Mutations in a nanobody directed at an SMI1/KNR4 family protein

A loop aspartate, ringed by hydrogen bonds from the starting nanobody, was the most distinctive residue of the site on the target, an SMI1/KNR4 family protein from Pseudomonadota. Nothing was measured in the laboratory; all structures and effects on binding were computed.

Target sequence: MAKFELYAAEQLPQGFEFPAEIKDFAATGKHPDLGPWWFIDANSRAGKLAYSARQHDGRNLIPFAKVDDGRGDVACFDGDDLSGDPKVLMLVLDDSGRSYSFTNFSQWKAAALKDAAN

Starting nanobody: EVQLLESGGGEVQPGGSLRLSCAASGFILFFMSMSWYRQAPGKQREWVSTISGSERITYAESVKGRFTISRDNAKNTLYLQMSSLRAEDTAVYYCAKVAPYRSPYGKSPSDYDYWGQGTLVTVKP

This is the structural model for those sequences.
Amino acid sequence: MAKFELYAAEQLPQGFEFPAEIKDFAATGKHPDLGPWWFIDANSRAGKLAYSARQHDGRNLIPFAKVDDGRGDVACFDGDDLSGDPKVLMLVLDDSGRSYSFTNFSQWKAAALKDAAN
Amino acid sequence: EVQLLESGGGEVQPGGSLRLSCAASGFILFFMSMSWYRQAPGKQREWVSTISGSERITYAESVKGRFTISRDNAKNTLYLQMSSLRAEDTAVYYCAKVAPYRSPYGKSPSDYDYWGQGTLVTVKP
């Protein structure tokens, strides 16, 4: 699995910290197979587009993963959550009206693993 | 509302080239998995190429090396660049969006929830 870049400090809210686990995944490229979910490299076309798209949402979103199972949803950390274990909020980029969230990265990862099993 | 509109079809000599376009609305195309299909007269709809939301690209063996799938984020448009065209490429070409919770690597038409109207490509004998 390839390493990936997270967004740089100048792209992040003051005081925001990524969870330790995703920092380790990014630095090592070693993480569980999450099926249709994949981590966004901030310097890729997907990372640049997700960063731009979040500006029209109104929430302070920090994208980190995207699903490739027809939904096209983008998982984002809540940039207003400065706990070091931020909420995960979904950026839904179709007209479905869907909205959902997870308490933290671990809860999102558990859901992603469940999607992978199906 | 999701809509897909193909264009760029036409009549071409063998060995010629065409570029098909599929303009999308109601979603951000770059984040979705999209495919081209084609249907020749009297035949079943046939998978041609897919570009997944993770930018993985696959082609049917019959078009590999001759066709290139791509997309343009600013125009929210999917493309199929066709070259070295042959008579057997004559068909109506469709773009399609992979349905939620479906694999981008499935090749069944039932894996897609939206289809364009199609654009006709005719390669002269």
């Amino acid at each position: 699995m390839a390493k990936f870049e997270l967004y740089a400090a100048e792209q992040l809210p003051q005081g925001f910290e990524f969870p330790a686990e995703i920092k380790d995944f990014a630095a090592t490229g070693k993480h569980p197979d999450l099926g249709p979910w994949w981590f966004i490299d901030a310097n890729s076309r997907a990372g640049k587009l997700a960063y731009s798209a979040r500006q029209h949402d109104g929430r302070n979103l920090i994208p980190f993963a995207k699903v490739d199972d027809g939904r096209g949803d983008v998982a984002c950390f809540d940039g207003d959550d400065l706990s070091g274990d931020p909420k995960v909020l979904m950026l839904v980029l179709d007209d479905s009206g869907r909205s959902y969230s997870f308490t933290n990265f671990s809860q999102w990862k558990a859901a992603a693993l469940k999607d992978a099993a199906n | 509302e999701v809509q897909l509109l193909e264009s760029g079809g036409g009549e071409v000599q063998p060995g010629g080239s065409l570029r098909l376009s599929c303009a999308a609305s109601g979603f951000i195309l770059f984040f979705m998995s999209m495919s081209w299909y084609r249907q020749a007269p009297g035949k079943q709809r046939e998978w041609v190429s897919t570009i997944s939301g993770s930018e993985r690209i696959t082609y049917a063996e019959s078009v590999k090396g001759r066709f290139t799938i791509s997309r343009d984020n600013a125009k929210n448009t999917l493309y199929l660049q066709m070259s070295s065209l042959r008579a057997e490429d004559t068909a109506v070409y469709y773009c399609a969006k992979v349905a939620p919770y479906r694999s981008p690597y499935g090749k069944s038409p039932s894996d897609y929830d939206y289809w364009g109207q199609g654009t006709l490509v005719t390669v002269k004998p």

Residues were numbered sequentially along each chain, not by an antibody scheme. The aspartate, Asp68, bonded to binder Ser33 in CDR1 and Ser52, Gly53 and Ser54 in CDR2. The target loop continued from Asp69 to Gly72 against CDR3 and CDR1, while binder Phe30 and Phe31 rested on a helix bearing Leu49.

Step 1. With Y101D in CDR3, the nanobody was predicted to bind far worse than the starting design. Tyr101 had lain against target Arg71 and shared a main-chain hydrogen bond with Asp69. The variant could not be placed reliably, but losing the ring and bringing negative charge near an aspartate-bearing loop may both have hurt. Tyr101 was kept.

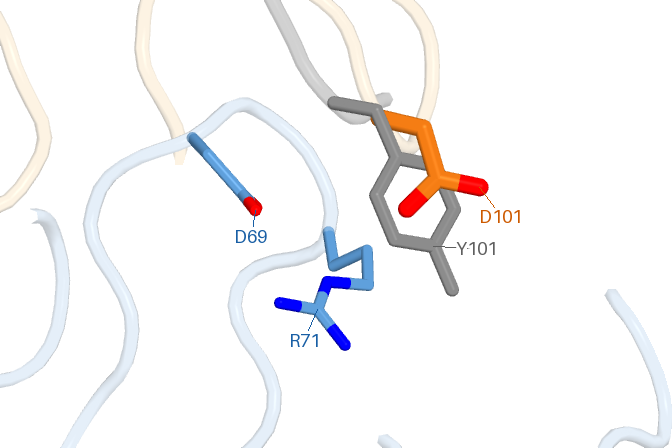
Y101D, with the old side chain in gray, the new one in orange, and target Asp69 and Arg71 in blue. Throughout, dashed lines are the polar contacts of just the one model drawn; only those that persist from model to model count as bonds in the text.

Step 2. S33N, Y101Q and P104W together gave a variant predicted to bind worse, and none was retained. Binder Ser33 and Pro104 had both contacted target Asp68, and Tyr101 had met Asp69 and Arg71. Without a dependable model of the new complex, the loss could not be traced to any one mutation.

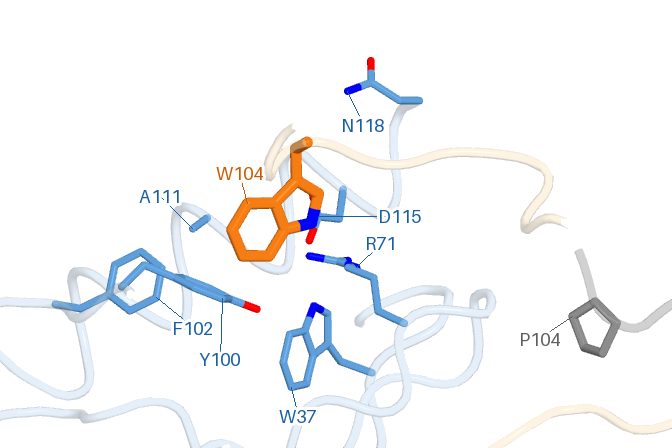
P104W, overlaid on the earlier design's pose, with target residues including Trp37, Arg71 and Tyr100.

Step 3. M32F in CDR1 was predicted to bind better and became the best design so far. Met32 had touched target Arg71 and Gly72; Phe32 kept both and also reached Leu93 and Asp94. The broad, rigid ring probably bridged the two target loops more fully. Elsewhere, binder Asn73 met target Leu49, and binder Ile28 left Leu93.

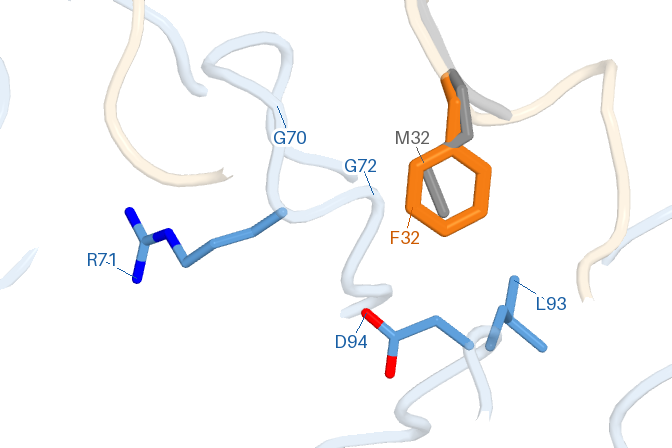
M32F beside target Gly70, Arg71, Gly72, Leu93 and Asp94.

Step 4. The combination of F31M, F32I and G53K was predicted to bind far worse than the step 3 design and was dropped. Phe31 had sat among target Leu49, Ala50, Lys66, Val74 and Leu93, Phe32 had spanned two loops, and the Gly53 backbone had bonded to Lys66 and Asp68. No trustworthy arrangement emerged. Removing two rings and crowding the glycine position were both plausible causes.

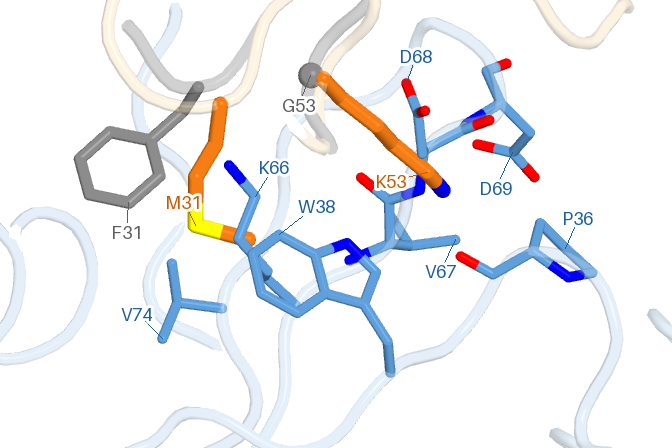
F31M and G53K, overlaid on the earlier design's pose, with target residues including Trp38, Lys66, Asp68 and Val74.

Step 5. A variant carrying S33P, S52T and S54R was predicted to bind better, and all three were carried forward. Pro33 gave up serine's hydrogen bond to target Asp68 and leaned on Asp69, while Thr52 preserved its bond to Asp68. Arg54 lost the side-chain bond but kept the backbone one, still lying against Trp38 and Asp68. Nearby contacts shifted, with binder Phe32 gaining Gly70 and losing Leu93. Proline may have stiffened CDR1, and arginine may have suited the acidic surroundings, but their contributions were not separated.

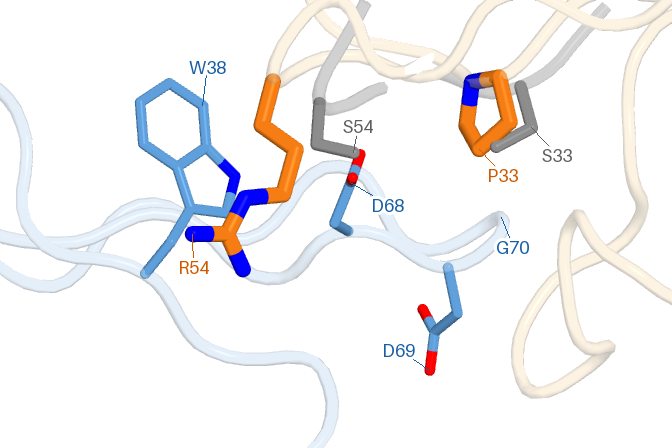
S54R and S33P with target Trp38, Asp68, Asp69 and Gly70.

Step 6. K97N, at the base of CDR3, was predicted to bind far worse than the step 5 design, so the lysine stayed. Although hydrogen-bonded to the target Gly70 backbone at the start, Lys97 by now only grazed that residue, and the variant had no reliable placement. So faint a contact did not explain the large loss; lysine's charge or its support of CDR3 may have mattered.

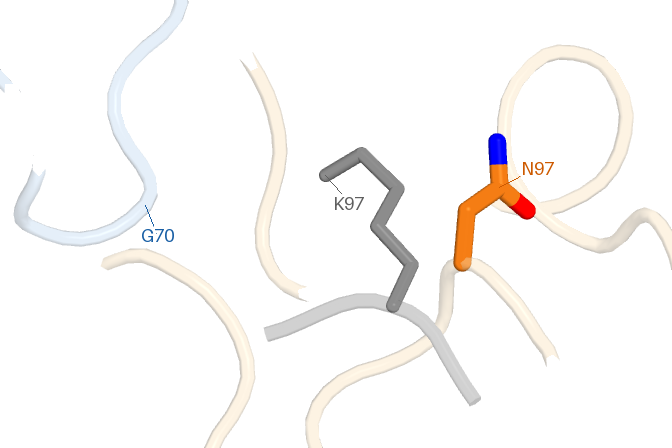
K97N and target Gly70.

Step 7. G53S left predicted binding about the same and was not adopted. Ser53 retained the backbone hydrogen bond to target Asp68 and added another through its hydroxyl, while binder Ile28 lost contact with Leu49. The extra bond may only have repaid the cost of displacing water.

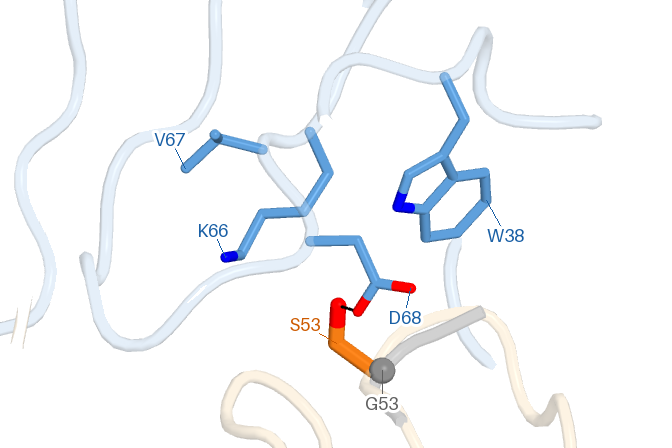
G53S near target Trp38, Lys66, Val67 and Asp68.

Step 8. The T52L variant was predicted to bind about as well as the best design so far. Leucine, lacking a hydroxyl, lost the hydrogen bond to target Asp68 and scarcely reached it. Among other shifts, binder Arg54 gained bonds to the backbone of target Gly35 and Pro36, which may have compensated. Thr52 remained.

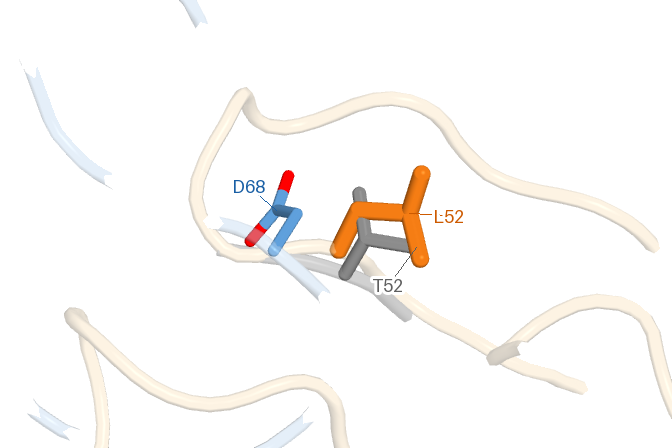
T52L next to target Asp68.

Step 9. With V98L in CDR3, the nanobody was predicted to bind better, making it the best design so far. Val98 had contacted only target Gly70, whereas the longer leucine covered Asp69 too. Binder Tyr101 and Arg102 regained main-chain hydrogen bonds with Asp69, and Pro33 shifted from Asp69 to Asp68. The added reach probably seated CDR3 more snugly along the target loop.

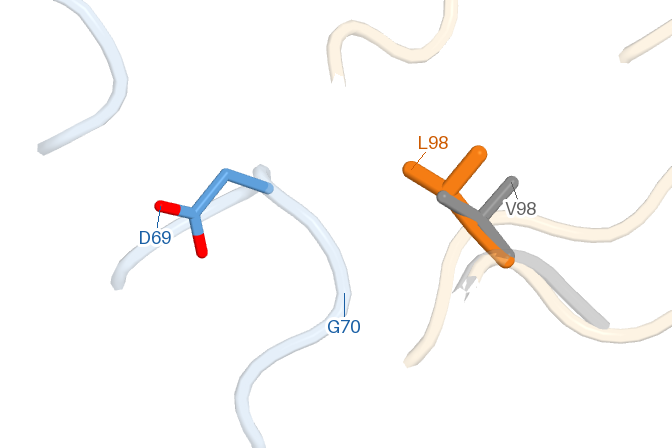
V98L with target Asp69 and Gly70.

Step 10. F30Q made no appreciable difference to predicted binding and was set aside. Phe30 had covered Arg45, Ala46 and Leu49 on the target helix, and Gln30 kept the latter two. A ring therefore seemed dispensable here, perhaps because glutamine's methylene groups supplied enough surface.

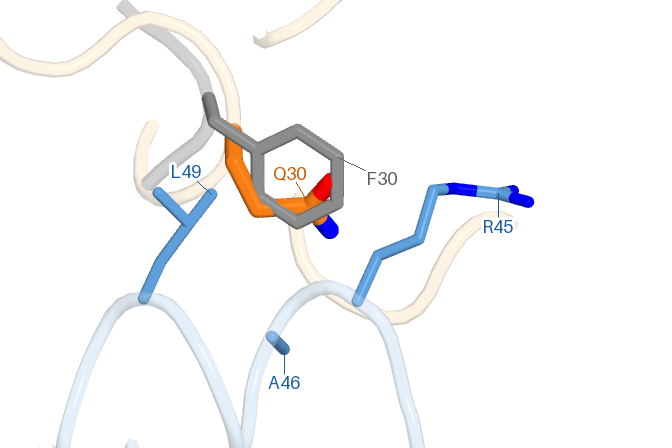
F30Q beside target Arg45, Ala46 and Leu49.

Step 11. L98I was predicted to bind worse than the step 9 design, and leucine was retained. Where Leu98 had pressed against target Asp69 and Gly70, Ile98 merely brushed Gly70, and binder Phe32 lost contact with Arg71. Isoleucine, like valine, branches next to the backbone, which suggested that shape mattered here beyond hydrophobicity.

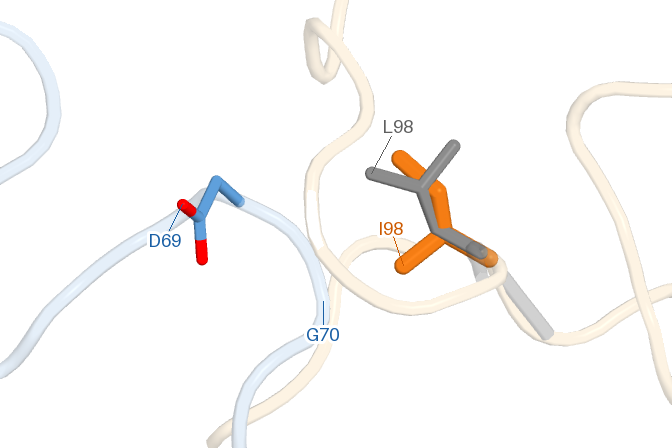
L98I with target Asp69 and Gly70.

Step 12. Together, F32M, P33S and Y101F yielded a design predicted to bind worse, which was discarded. Met32 held target Gly70 through Gly72 but lost Asp94. Ser33 restored a hydrogen bond to Asp68, and Phe101 kept tyrosine's contacts. A cost from losing the ring at position 32 would agree with step 3, although this variant did not isolate it.

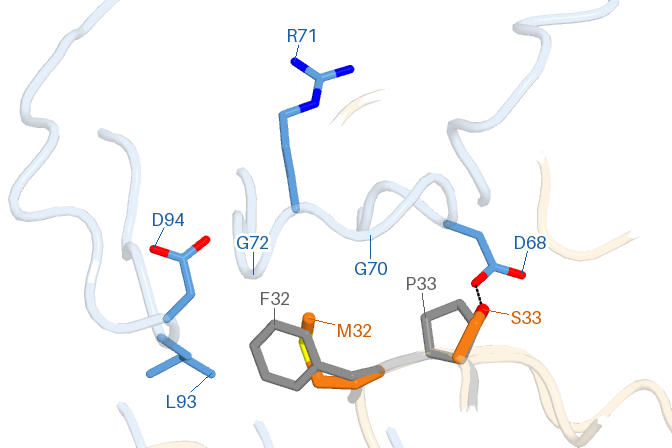
F32M and P33S with target residues including Asp68, Arg71 and Asp94.

Step 13. T52L, now tested alongside Leu98, again left predicted binding essentially unchanged and was not kept. The threonine's bond to target Asp68 gave way to a marginal contact, while binder Arg54 bonded to the backbone of target Gly35 and Trp37. As in step 8, neighbouring bonds may have made up the difference.

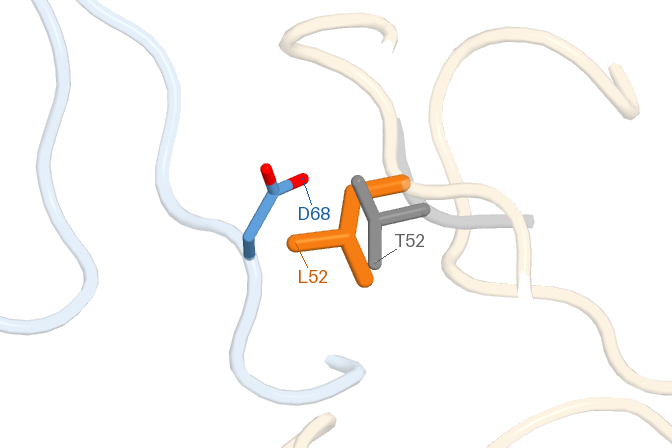
T52L and target Asp68.

Step 14. The triple mutant F32Y, T52N and R54H was predicted to bind worse, leaving the step 9 design in place. Tyr32 hydrogen-bonded to the backbone of target Arg71 and Asp94 but no longer packed against Asp94. Asn52 still bonded to Asp68, whereas His54 kept Trp38 and lost the backbone bond to Asp68. Backbone bonds from binder Phe31 to Lys66 and from Tyr101 to Asp69 also disappeared. These losses may have outweighed the new contacts, though no single mutation could be blamed.

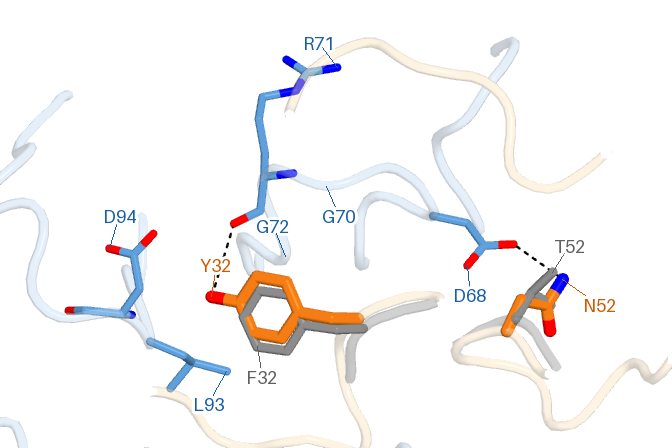
F32Y and T52N with target residues including Asp68, Arg71 and Asp94.

Step 15. After A99L in CDR3, predicted binding stayed about level, and alanine was kept. Both side chains only skimmed target Asp69 and Gly70, so the added bulk apparently found nothing to rest on.

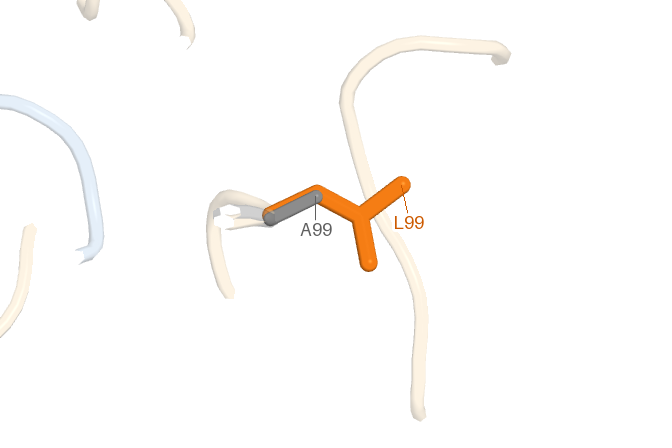
A99L, with no target residue near enough to be drawn.

Step 16. Y101F alone was predicted to bind much like the best design so far and was not adopted. Phe101 preserved both the contact with target Arg71 and the main-chain bond with Asp69. Read with step 1, this suggested that the ring was useful and its hydroxyl optional.

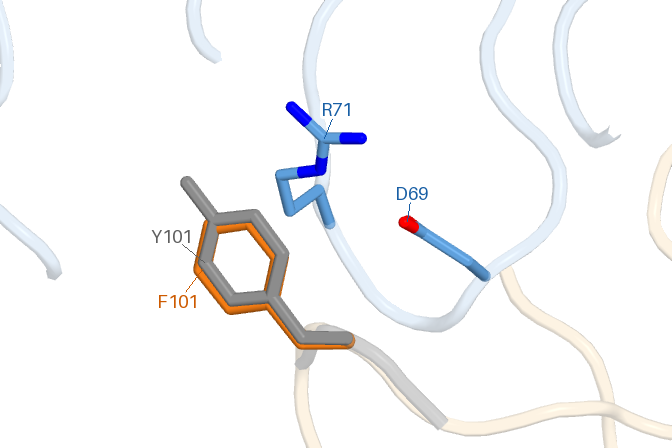
Y101F beside target Asp69 and Arg71.

The best design overall came from step 9. It carried M32F, S33P, S52T, S54R and V98L, and was predicted to bind far better than the starting nanobody, with a confidently modelled interface.

Final sequence: EVQLLESGGGEVQPGGSLRLSCAASGFILFFFPMSWYRQAPGKQREWVSTITGRERITYAESVKGRFTISRDNAKNTLYLQMSSLRAEDTAVYYCAKLAPYRSPYGKSPSDYDYWGQGTLVTVKP

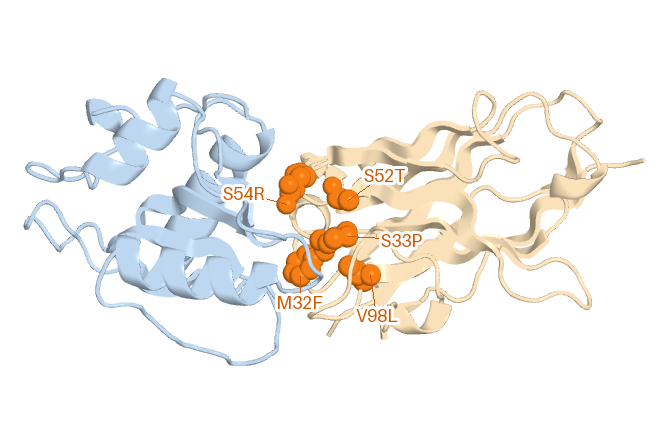
The final complex, with the target in pale blue, the binder in pale orange, and side chains that differ from the start as orange spheres.

The predictions favored a binder that enclosed the target loop from Asp68 to Gly72. On the binder, this meant phenylalanine at 32 reaching across to target Asp94, leucine at 98 over Asp69 and Gly70, an aromatic ring at 101 against Arg71, and lysine at 97. Backbone hydrogen bonds tied CDR2 to Asp68 and CDR3 to Asp69. Binder Phe31 lay against the helix and Glu55 paired with target Arg45, though neither was tested alone, and Pro33, Thr52 and Arg54 were favored as a group. The single mutations at 30, 52, 53 and 99 were tolerated without gain. The predictions argued against aspartate at 101, asparagine at 97, beta-branched residues at 98, and each combination that replaced Phe32.